A surface that mixes aromatic rings, charged side chains and exposed loop backbone sets a binder several chemical tasks at once. Nonpolar groups must be covered without crowding, and polar groups that give up their water need new partners. The site considered here, on a bacterial DUF3560 domain-containing protein, posed this problem to a helical minibinder of 80 residues.

Target sequence: MNSYEAKQEARRQRYLDRADQARQEFEDTHERAHKMAEAIPFGQPILVGHHSEKRDRNYRGRIHDTFGRAFAALEKAEHYKDKAASVGHGGISSDDPDALQKLRAKLAEMENSQALMKAANQTIRRHKTDEARIAALVPLGFTEAQALDLIKPDYIGRVGYAPFTLSNHNANMRRVKERIAELEHAATRQHKEEQAEGYTYREDPEENRVMFIFDGKPAENVRQLLKSHGFKWSPTRGAWVRQITGNALFAARCVRQGLAELSA

Starting binder sequence: MDIYANLNIELIVKMSEKQIKEYLDDQLLYLKGELIFKVATGKVSEEIKDIAKEVVYRIDNEEDELFKELLKIVEEKAKQ

Predicted structure:
């Protein structure tokens, strides 16, 4: 298992841990709601005009709210299970020379899928019978088997794509858009080199690195300044390097300012 | 599951339409909660899971139809 795969497995496990926590919250909250409902005489209506009416309505309102929180916790558990299942599906290496083209194609596919999911849910709401729903879903591109599965209610009685499915997919699209923007910005970066007293500063888009180059081993205080801003020594480059990101360029400005202060 | 099958029809026929609606809302919420819990945590057959999910869907989306049916039953029983 390489470093990338290890990071993805750790992320998947964090989602599963959150799902387990939400599942426990569901069970605890449902038990509370169940006990509250047992404490009232179910089978008896609220007596309008009775002196206890307001208290009875408030207590029943709390039961309704508690069941609602239990349902929300279960939905959260399913949300994190779905996120765990999706780990690794959006990973395109920044070292891939076609990364932008692949990410743009992926985004277009995701946008089409999002639109399809919304259209399917809208179609389901417009029709009242299973037969009418299937007949209207097939022209959207679903097989009859897929349409049948989609109109089958889930564990909380929802038909069609769940709200968390749409929101998770939309969040994944946002991540792909952000990744595309990062690569587009990186592609516009220019080679930059500045000679300063005691060091050379370089932004090298071709190597995807920002670098500090010294004429020899820098002093302890300089090395600590570099390390504190995430720069690592590269023996093969003879430089202190970071991959180019917005954060790395900000850190480089801080190092340059700190180096100027130290030489004054 | 049979815990909430004992409706007191004689009491229900004395209620206003608003009271019947509130009663139905409460009973359906409890039933939904129990069904969701058993499906989510229990070892029940896939047939039972499918039935439970269908009932929950109807509770969430067809309550007005269920309410109209309950009103018909109440009116019929009030004539007896």
């Amino acid at each position: 298992m390489n470093s990338y795969e290890a990071k993805q497995e750790a992320r998947r496990q964090r989602y599963l841990d959150r799902a387990d926590q939400a599942r426990q919250e569901f069970e605890d909250t449902h038990e509370r709601a169940h006990k509250m409902a047992e404490a009232i005489p179910f089978g008896q209506p609220i007596l309008v005009g009775h002196h206890s009416e307001k208290r009875d309505r408030n207590y029943r309102g709390r039961i309704h709210d508690t069941f609602g929180r239990a349902f929300a916790a279960l939905e959260k558990a399913e949300h994190y299970k779905d996120k765990a299942a999706s780990v690794g599906h959006g990973g395109i290496s920044s070292d891939d020379p076609d990364a932008l083209q692949k990410l743009r194609a992926k985004l277009a596919e995701m946008e089409n899928s999002q639109a399809l999911m919304k259209a399917a849910n809208q179609t389901i709401r417009r029709h009242k019978t299973d037969e009418a729903r299937i007949a209207a879903l097939v022209p959207l591109g679903f097989t009859e088997a897929q349409a049948l599965d989609l109109i089958k209610p889930d564990y909380i009685g929802r038909v069609g794509y769940a709200p968390f499915t749409l929101s998770n997919h939309n969040a994944n699209m946002r991540r792909v858009k952000e990744r595309i923007a990062e690569l587009e910005h990186a592609a516009t970066r220019q080679h930059k080199e500045e000679q300063a007293e005691g060091y050379t500063y370089r932004e090298d888009p071709e190597e995807n690195r920002v670098m500090f180059i010294f004429d020899g081993k820098p002093a302890e205080n300089v090395r600590q300044l570099l390390k504190s801003h995430g720069f690592k020594w590269s023996p093969t480059r003879g430089a202190w390097v970071r991959q180019i990101t917005g954060n790395a360029l900000f850190a480089a400005r801080c190092v340059r300012q700190g180096l100027a202060e130290l030489s004054a | 599951m049979d815990i909430y099958a004992n409706l007191n029809i004689e009491l229900i026929v004395k209620m206003s339409e608003k009271q019947i609606k509130e009663y139905l809302d409460d009973q359906l919420l409890y039933l939904k909660g129990e069904l969701i819990f058993k499906v989510a945590t229990g070892k029940v057959s896939e047939e039972i899971k499918d039935i439970a999910k269908e009932v929950v869907y109807r509770i969430d989306n067809e309550e007005d139809e269920l309410f109209k049916e309950l009103l018909k039953i109440v009116e019929e029983k009030a004539k007896q």

All structures and effects on binding described here were computed, and none was checked by experiment. Each design was made from the best one so far, called the incumbent, and compared with it. At the start, the binder's second helix lay against the target's phenylalanines and histidines, while its first and third helices reached separate target loops.

The first design combined L11F and L24F. Binder L11, in the first helix, rested on target P45, whereas L24, in the second, had no lasting contact with the target. The pair was predicted to strengthen binding, and this design became the incumbent. F11 stayed on P45, and F24 still found no partner. The binder shifted, so that its Y23 hydrogen-bonded to the backbone of target G43 and its Y30 met target I63, while its D26 lost a salt bridge to target R60. Aromatic rings often stack well on proline, but neither mutation could be credited alone.

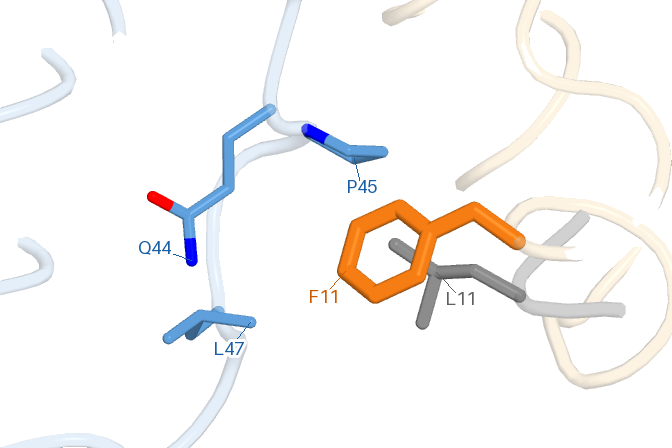
L11F beside target Q44, P45 and L47, with the old binder overlaid on the new pose, the old side chain gray, the new one orange and target residues blue. These views use one predicted model apiece and draw its polar contacts as dashes; the text goes by what most predictions agree on, which may be fewer bonds.

G33L placed a branched side chain in the second helix, where glycine had only grazed target H30, F67 and F71. It was predicted to weaken binding sharply, and the binder could no longer be placed with confidence. Glycine probably allowed the helix to approach these rings more closely than leucine could.

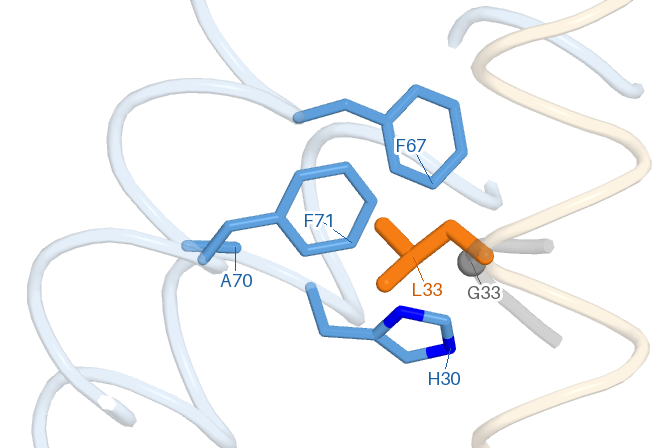
G33L overlaid on the earlier pose, among target H30, F67, A70 and F71.

In the third helix, E54D shortened an acidic residue that had no consistent partner on the target. Predicted binding was essentially unchanged, and the incumbent stayed. Aspartate was likewise unengaged, so moving the same charge nearer the backbone apparently mattered little.

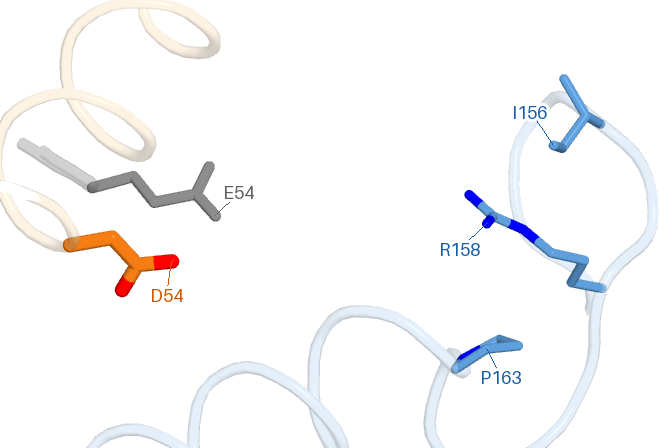
E54D with target I156, R158 and P163.

E22M and A40K altered opposite ends of the second helix. Binder E22 had formed a salt bridge with target R57, and A40 had nestled against target F26 and L74. Together the mutations were predicted to diminish binding greatly, and no reliable arrangement of the complex emerged. Methionine could not preserve the ion pair, and lysine brought length and charge to a nonpolar patch. Either might have been responsible.

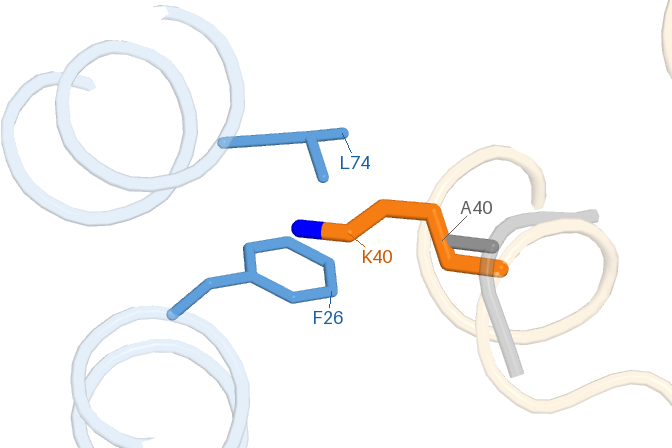
A40K overlaid on the earlier pose, beside target F26 and L74.

Another design paired D26N with Y57W. In the incumbent, binder D26 lay at the edge of contact with target R60 and H64, and Y57, in the third helix, held no steady contact. A large loss of binding was predicted, with the binder's position left uncertain. Such sparse contacts did not explain the result, although removing a negative charge near an arginine or enlarging the ring could have contributed.

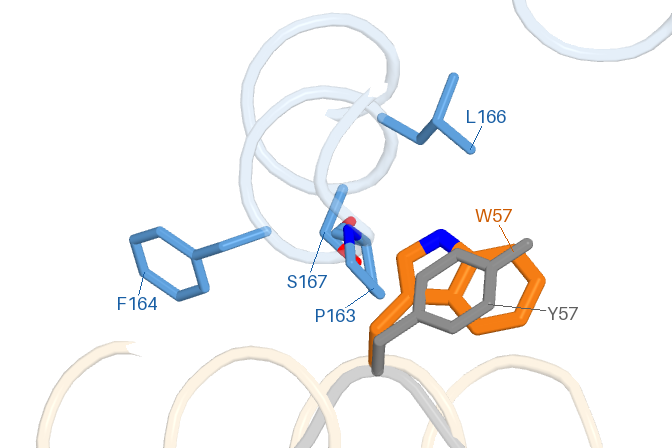
Y57W overlaid on the earlier pose, with target P163, F164, L166 and S167.

Binder F37, in the second helix, lay against target F26 and H30, and F37I exchanged its ring for a branched aliphatic group. This single mutation was predicted to weaken binding severely. No dependable binding mode remained, which suggested that hydrophobicity alone was insufficient and that the target's rings favored the reach and flat face of phenylalanine.

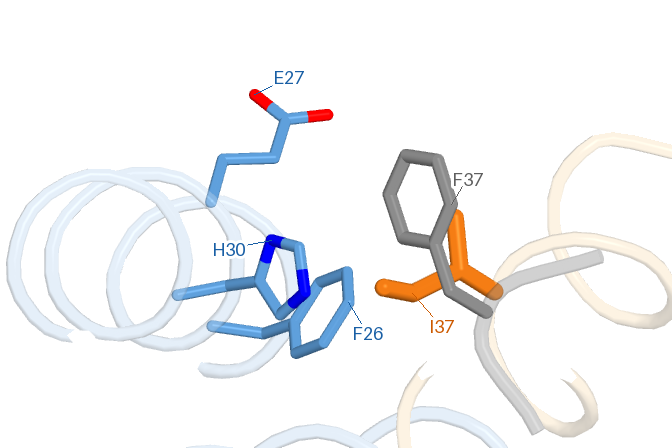
F37I beside target F26, E27 and H30.

E22Q replaced the binder carboxylate that paired with target R57 by an amide of nearly the same size. Predicted binding fell steeply, and the complex had no well-defined geometry. Because glutamine keeps the shape and can still form hydrogen bonds, the missing charge was the likely cause. The same loss could have sufficed to undermine the earlier design containing E22M.

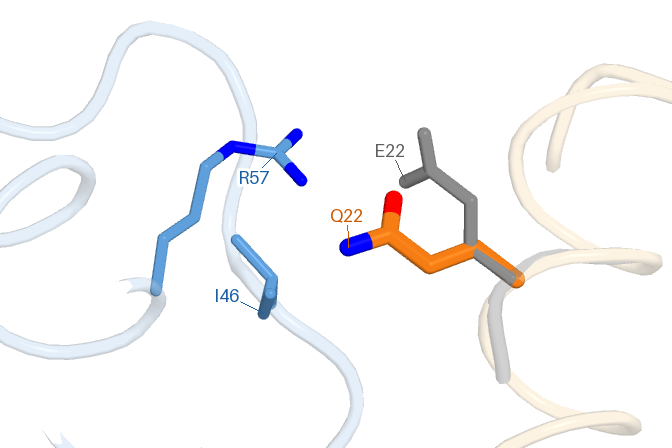
E22Q overlaid on the earlier pose, near target I46 and R57.

D60N made a similar exchange of acid for amide in the third helix, at a residue with no stable target contact. It was predicted to boost binding greatly and was carried forward. N60 hydrogen-bonded to the backbone of target I156, and the helix gained further contacts along that loop, with binder K53 and Y57 meeting target P153 and binder V56 meeting I156. Unlike a carboxylate, an amide can donate a hydrogen bond to a backbone carbonyl, which plausibly helped to seat the helix.

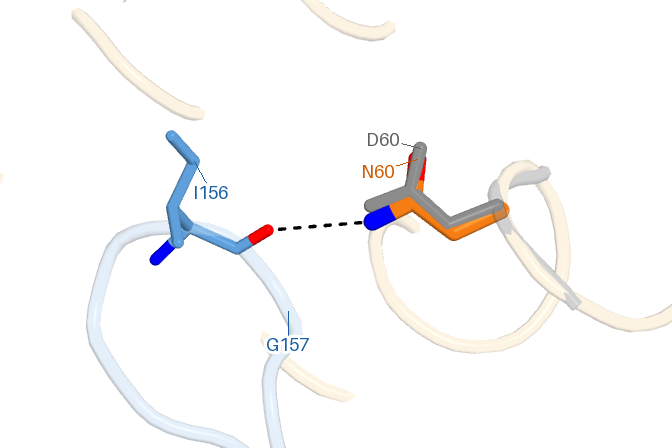
D60N beside target I156 and G157, with the old binder overlaid on the new pose.

D26H and L29E were made together in the second helix. In the new incumbent, binder D26 formed a salt bridge with target R60, and L29 covered target H64, F67 and F71. The pair was predicted to diminish binding substantially. Binder H26 only brushed R60 and its surroundings. E29 hydrogen-bonded to H64 and still touched F67, but lost F71, while binder Y30 parted from target I63. The new hydrogen bond apparently did not repay a broken ion pair and a charge set against aromatic rings, though those costs were not separated.

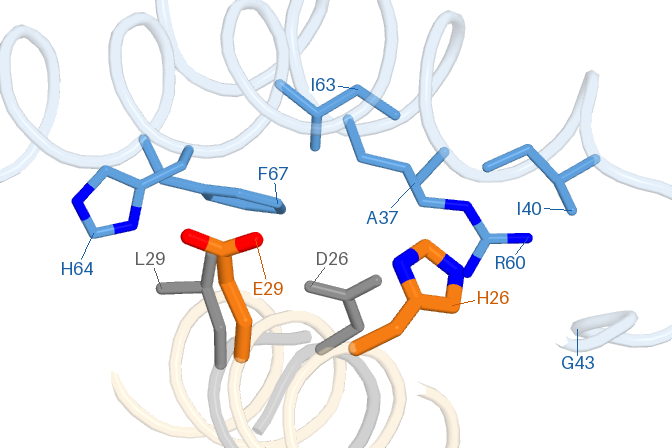
L29E and D26H with target residues including R60, I63, H64 and F67.

K32Y and G33S changed neighboring binder residues. K32 had leaned on target F71, while G33 sat just within reach of target H30, F67 and F71. Binding was predicted to weaken drastically, and the design had no convincing placement. As with G33L, a side chain at position 33 may have crowded the rings, but the bulky tyrosine was also a possible cause.

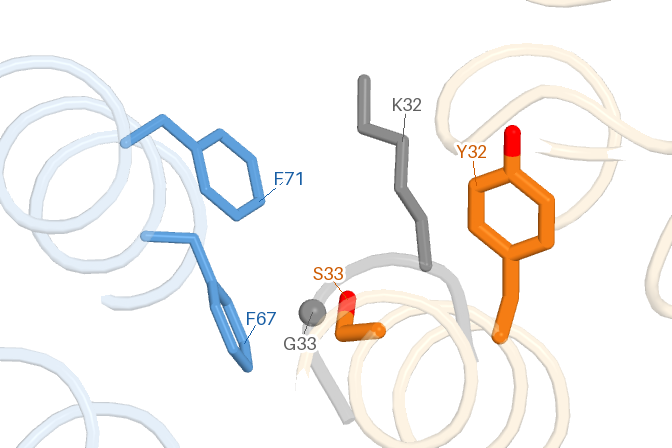
G33S and K32Y overlaid on the earlier pose, beside target F67 and F71.

Y23K put a flexible cation in place of a second-helix ring that rested on target P45. The mutation was predicted to weaken binding greatly, leaving the binder's orientation unresolved. Lysine probably could not reproduce the broad surface that tyrosine presented to this loop.

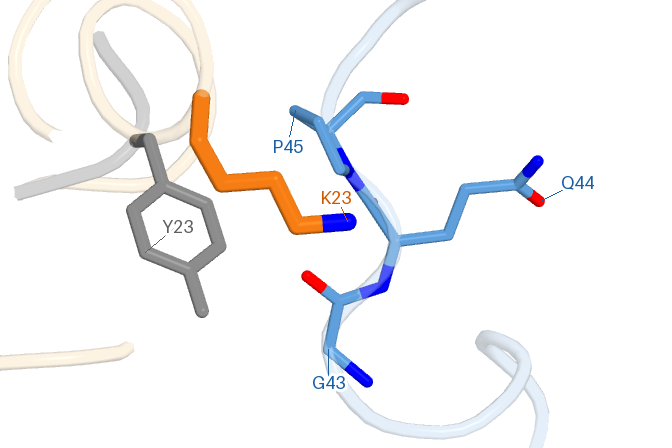
Y23K overlaid on the earlier pose, next to target G43, Q44 and P45.

F11D and F37D turned two binder rings into short acids. F11 had contacted target P45, and F37 had contacted target F26, E27 and H30. Much weaker binding was predicted, without a trustworthy structure from which to read new contacts. Given the effect of F37I, losing the ring at position 37 may have been enough, perhaps aggravated by repulsion from target E27. The share due to F11D was unknown.

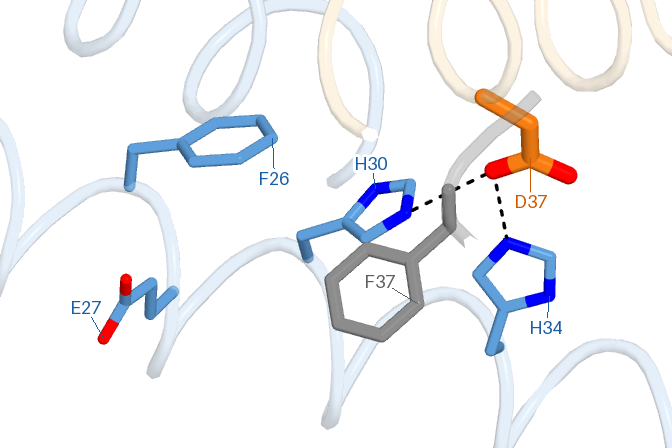
F37D among target F26, E27, H30 and H34.

Binder E34, in the second helix, made only glancing contact with target H30 and H34. The mutation E34H left predicted binding about where it was and was not retained. The new histidine just reached target H30, consistent with a peripheral position where neither side chain contributed much.

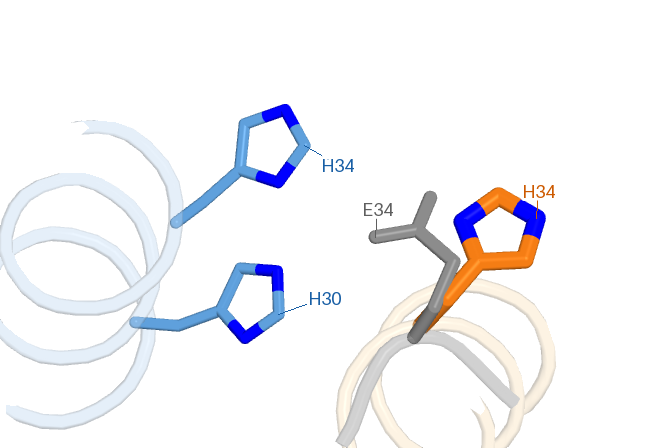
Binder mutation E34H near the target's H30 and H34.

In the third helix, I51E was combined with E54Y. Binder I51 had no regular target partner, and E54 skimmed target P153. The mutations were predicted to strengthen binding, and both entered the incumbent. Y54 settled against P153 while E51 remained unengaged, and elsewhere binder Y23 lost its contact with target P45. A ring on proline offered a plausible reason, and one that aspartate at position 54 could not have supplied, but a contribution from I51E was not excluded.

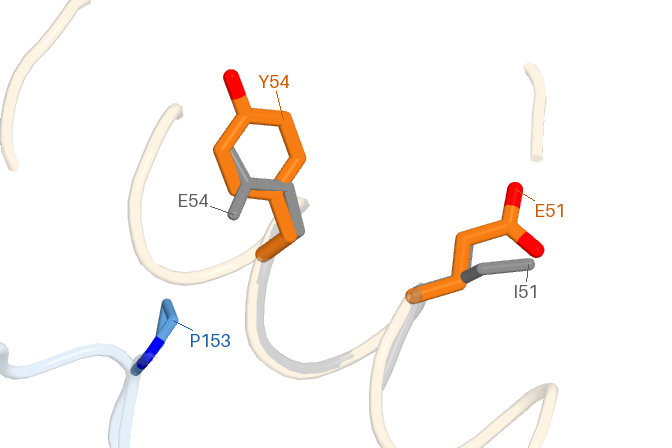
E54Y and I51E with target P153.

F11I and L29Y removed one ring from the binder and added another. F11 had lain on target P45, and L29 on target H64, F67 and F71. There was no appreciable change in predicted binding, so the incumbent stood. Both new residues kept those partners, and Y29 added a hydrogen bond to the backbone of H64. Some contacts appeared elsewhere, while binder Y30 left target A37. Both positions seemed to accept another sizeable, largely nonpolar group, unless opposing effects had cancelled.

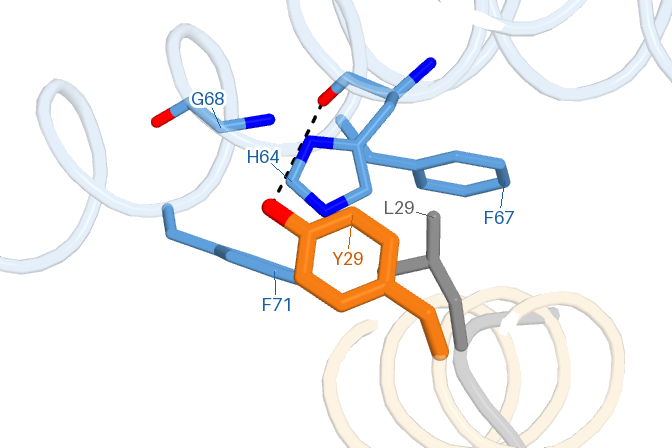
L29Y against target H64, F67, G68 and F71.

T41W enlarged a second-helix residue that lightly touched target R23 and E27, and K53M neutralized a third-helix residue lying along target P153 and D154. This design was predicted to diminish binding markedly. W41 reached target R23, A77 and K81, but the binder shifted and M53 held no contact. Binder I36 came away from target F26 and I156, and binder Y30 from target A37. Accommodating tryptophan, losing lysine, or both may have displaced the established packing.

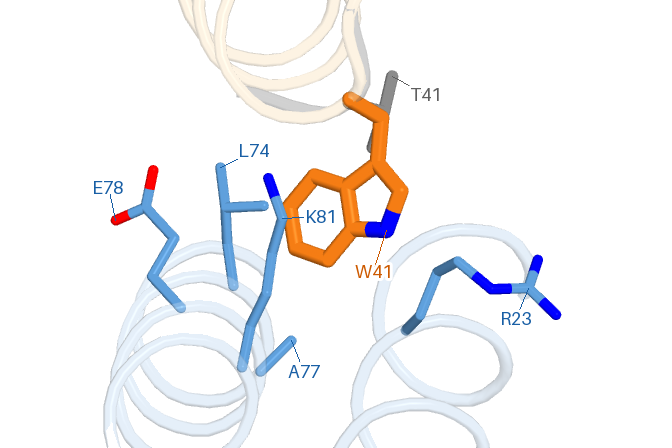
T41W with target R23, L74, A77, E78 and K81, the old binder overlaid on the new pose.

F11R introduced a long, charged side chain where the binder's phenylalanine met target P45. Predicted binding held roughly level, and the mutation was not adopted. R11 still lay on P45, while binder N8 gained contacts with target F42 and G43, and binder Q19 with target V48. Arginine's aliphatic stem probably served in place of the ring, implying that position 11 did not require aromaticity.

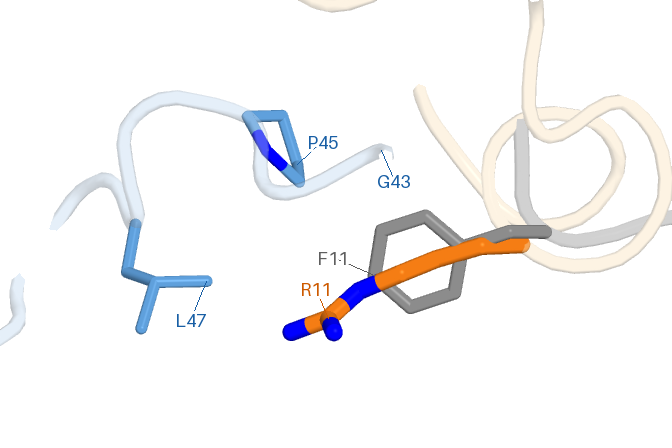
F11R beside target G43, P45 and L47.

The best design overall carried L11F, L24F, I51E, E54Y and D60N. It had a confidently modelled interface and was predicted to bind far more strongly than the starting design.

Its sequence was: MDIYANLNIEFIVKMSEKQIKEYFDDQLLYLKGELIFKVATGKVSEEIKDEAKYVVYRINNEEDELFKELLKIVEEKAKQ

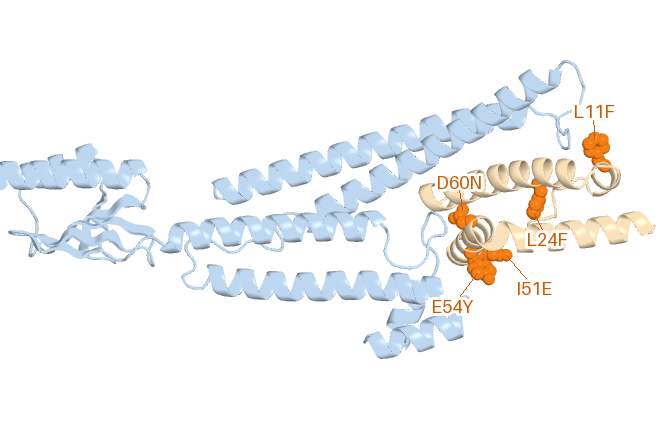
The whole final complex, with the target pale blue, the binder pale orange and the side chains that differ from the start as orange spheres.

The predictions favored a second helix fitted closely to the target's aromatic surface. That meant glycine at binder position 33, phenylalanine at 37 against target F26 and H30, and leucine or perhaps tyrosine at 29 over target H64, F67 and F71, with binder Y30, K32, I36 and a small A40 completing the packing. Toward the start of that helix, they favored a negative charge at 22 for target R57 and tyrosine at 23 beside the target's G43 loop. Binder D26 was best left alone, although it was only ever changed alongside another residue.

Along the third helix, the predictions favored a hydrogen-bond donor at binder position 60 for the backbone of target I156 and, less certainly, tyrosine at 54 on target P153, with binder K53 and Y57 preserved. Binder positions 11 and 34 allowed some variety. The changes to avoid were added bulk at 33, loss of the ring at 23 or 37 and neutralization of 22, together with, on the weaker evidence of paired mutations, a charge at 29 or 40 or a large ring at 41.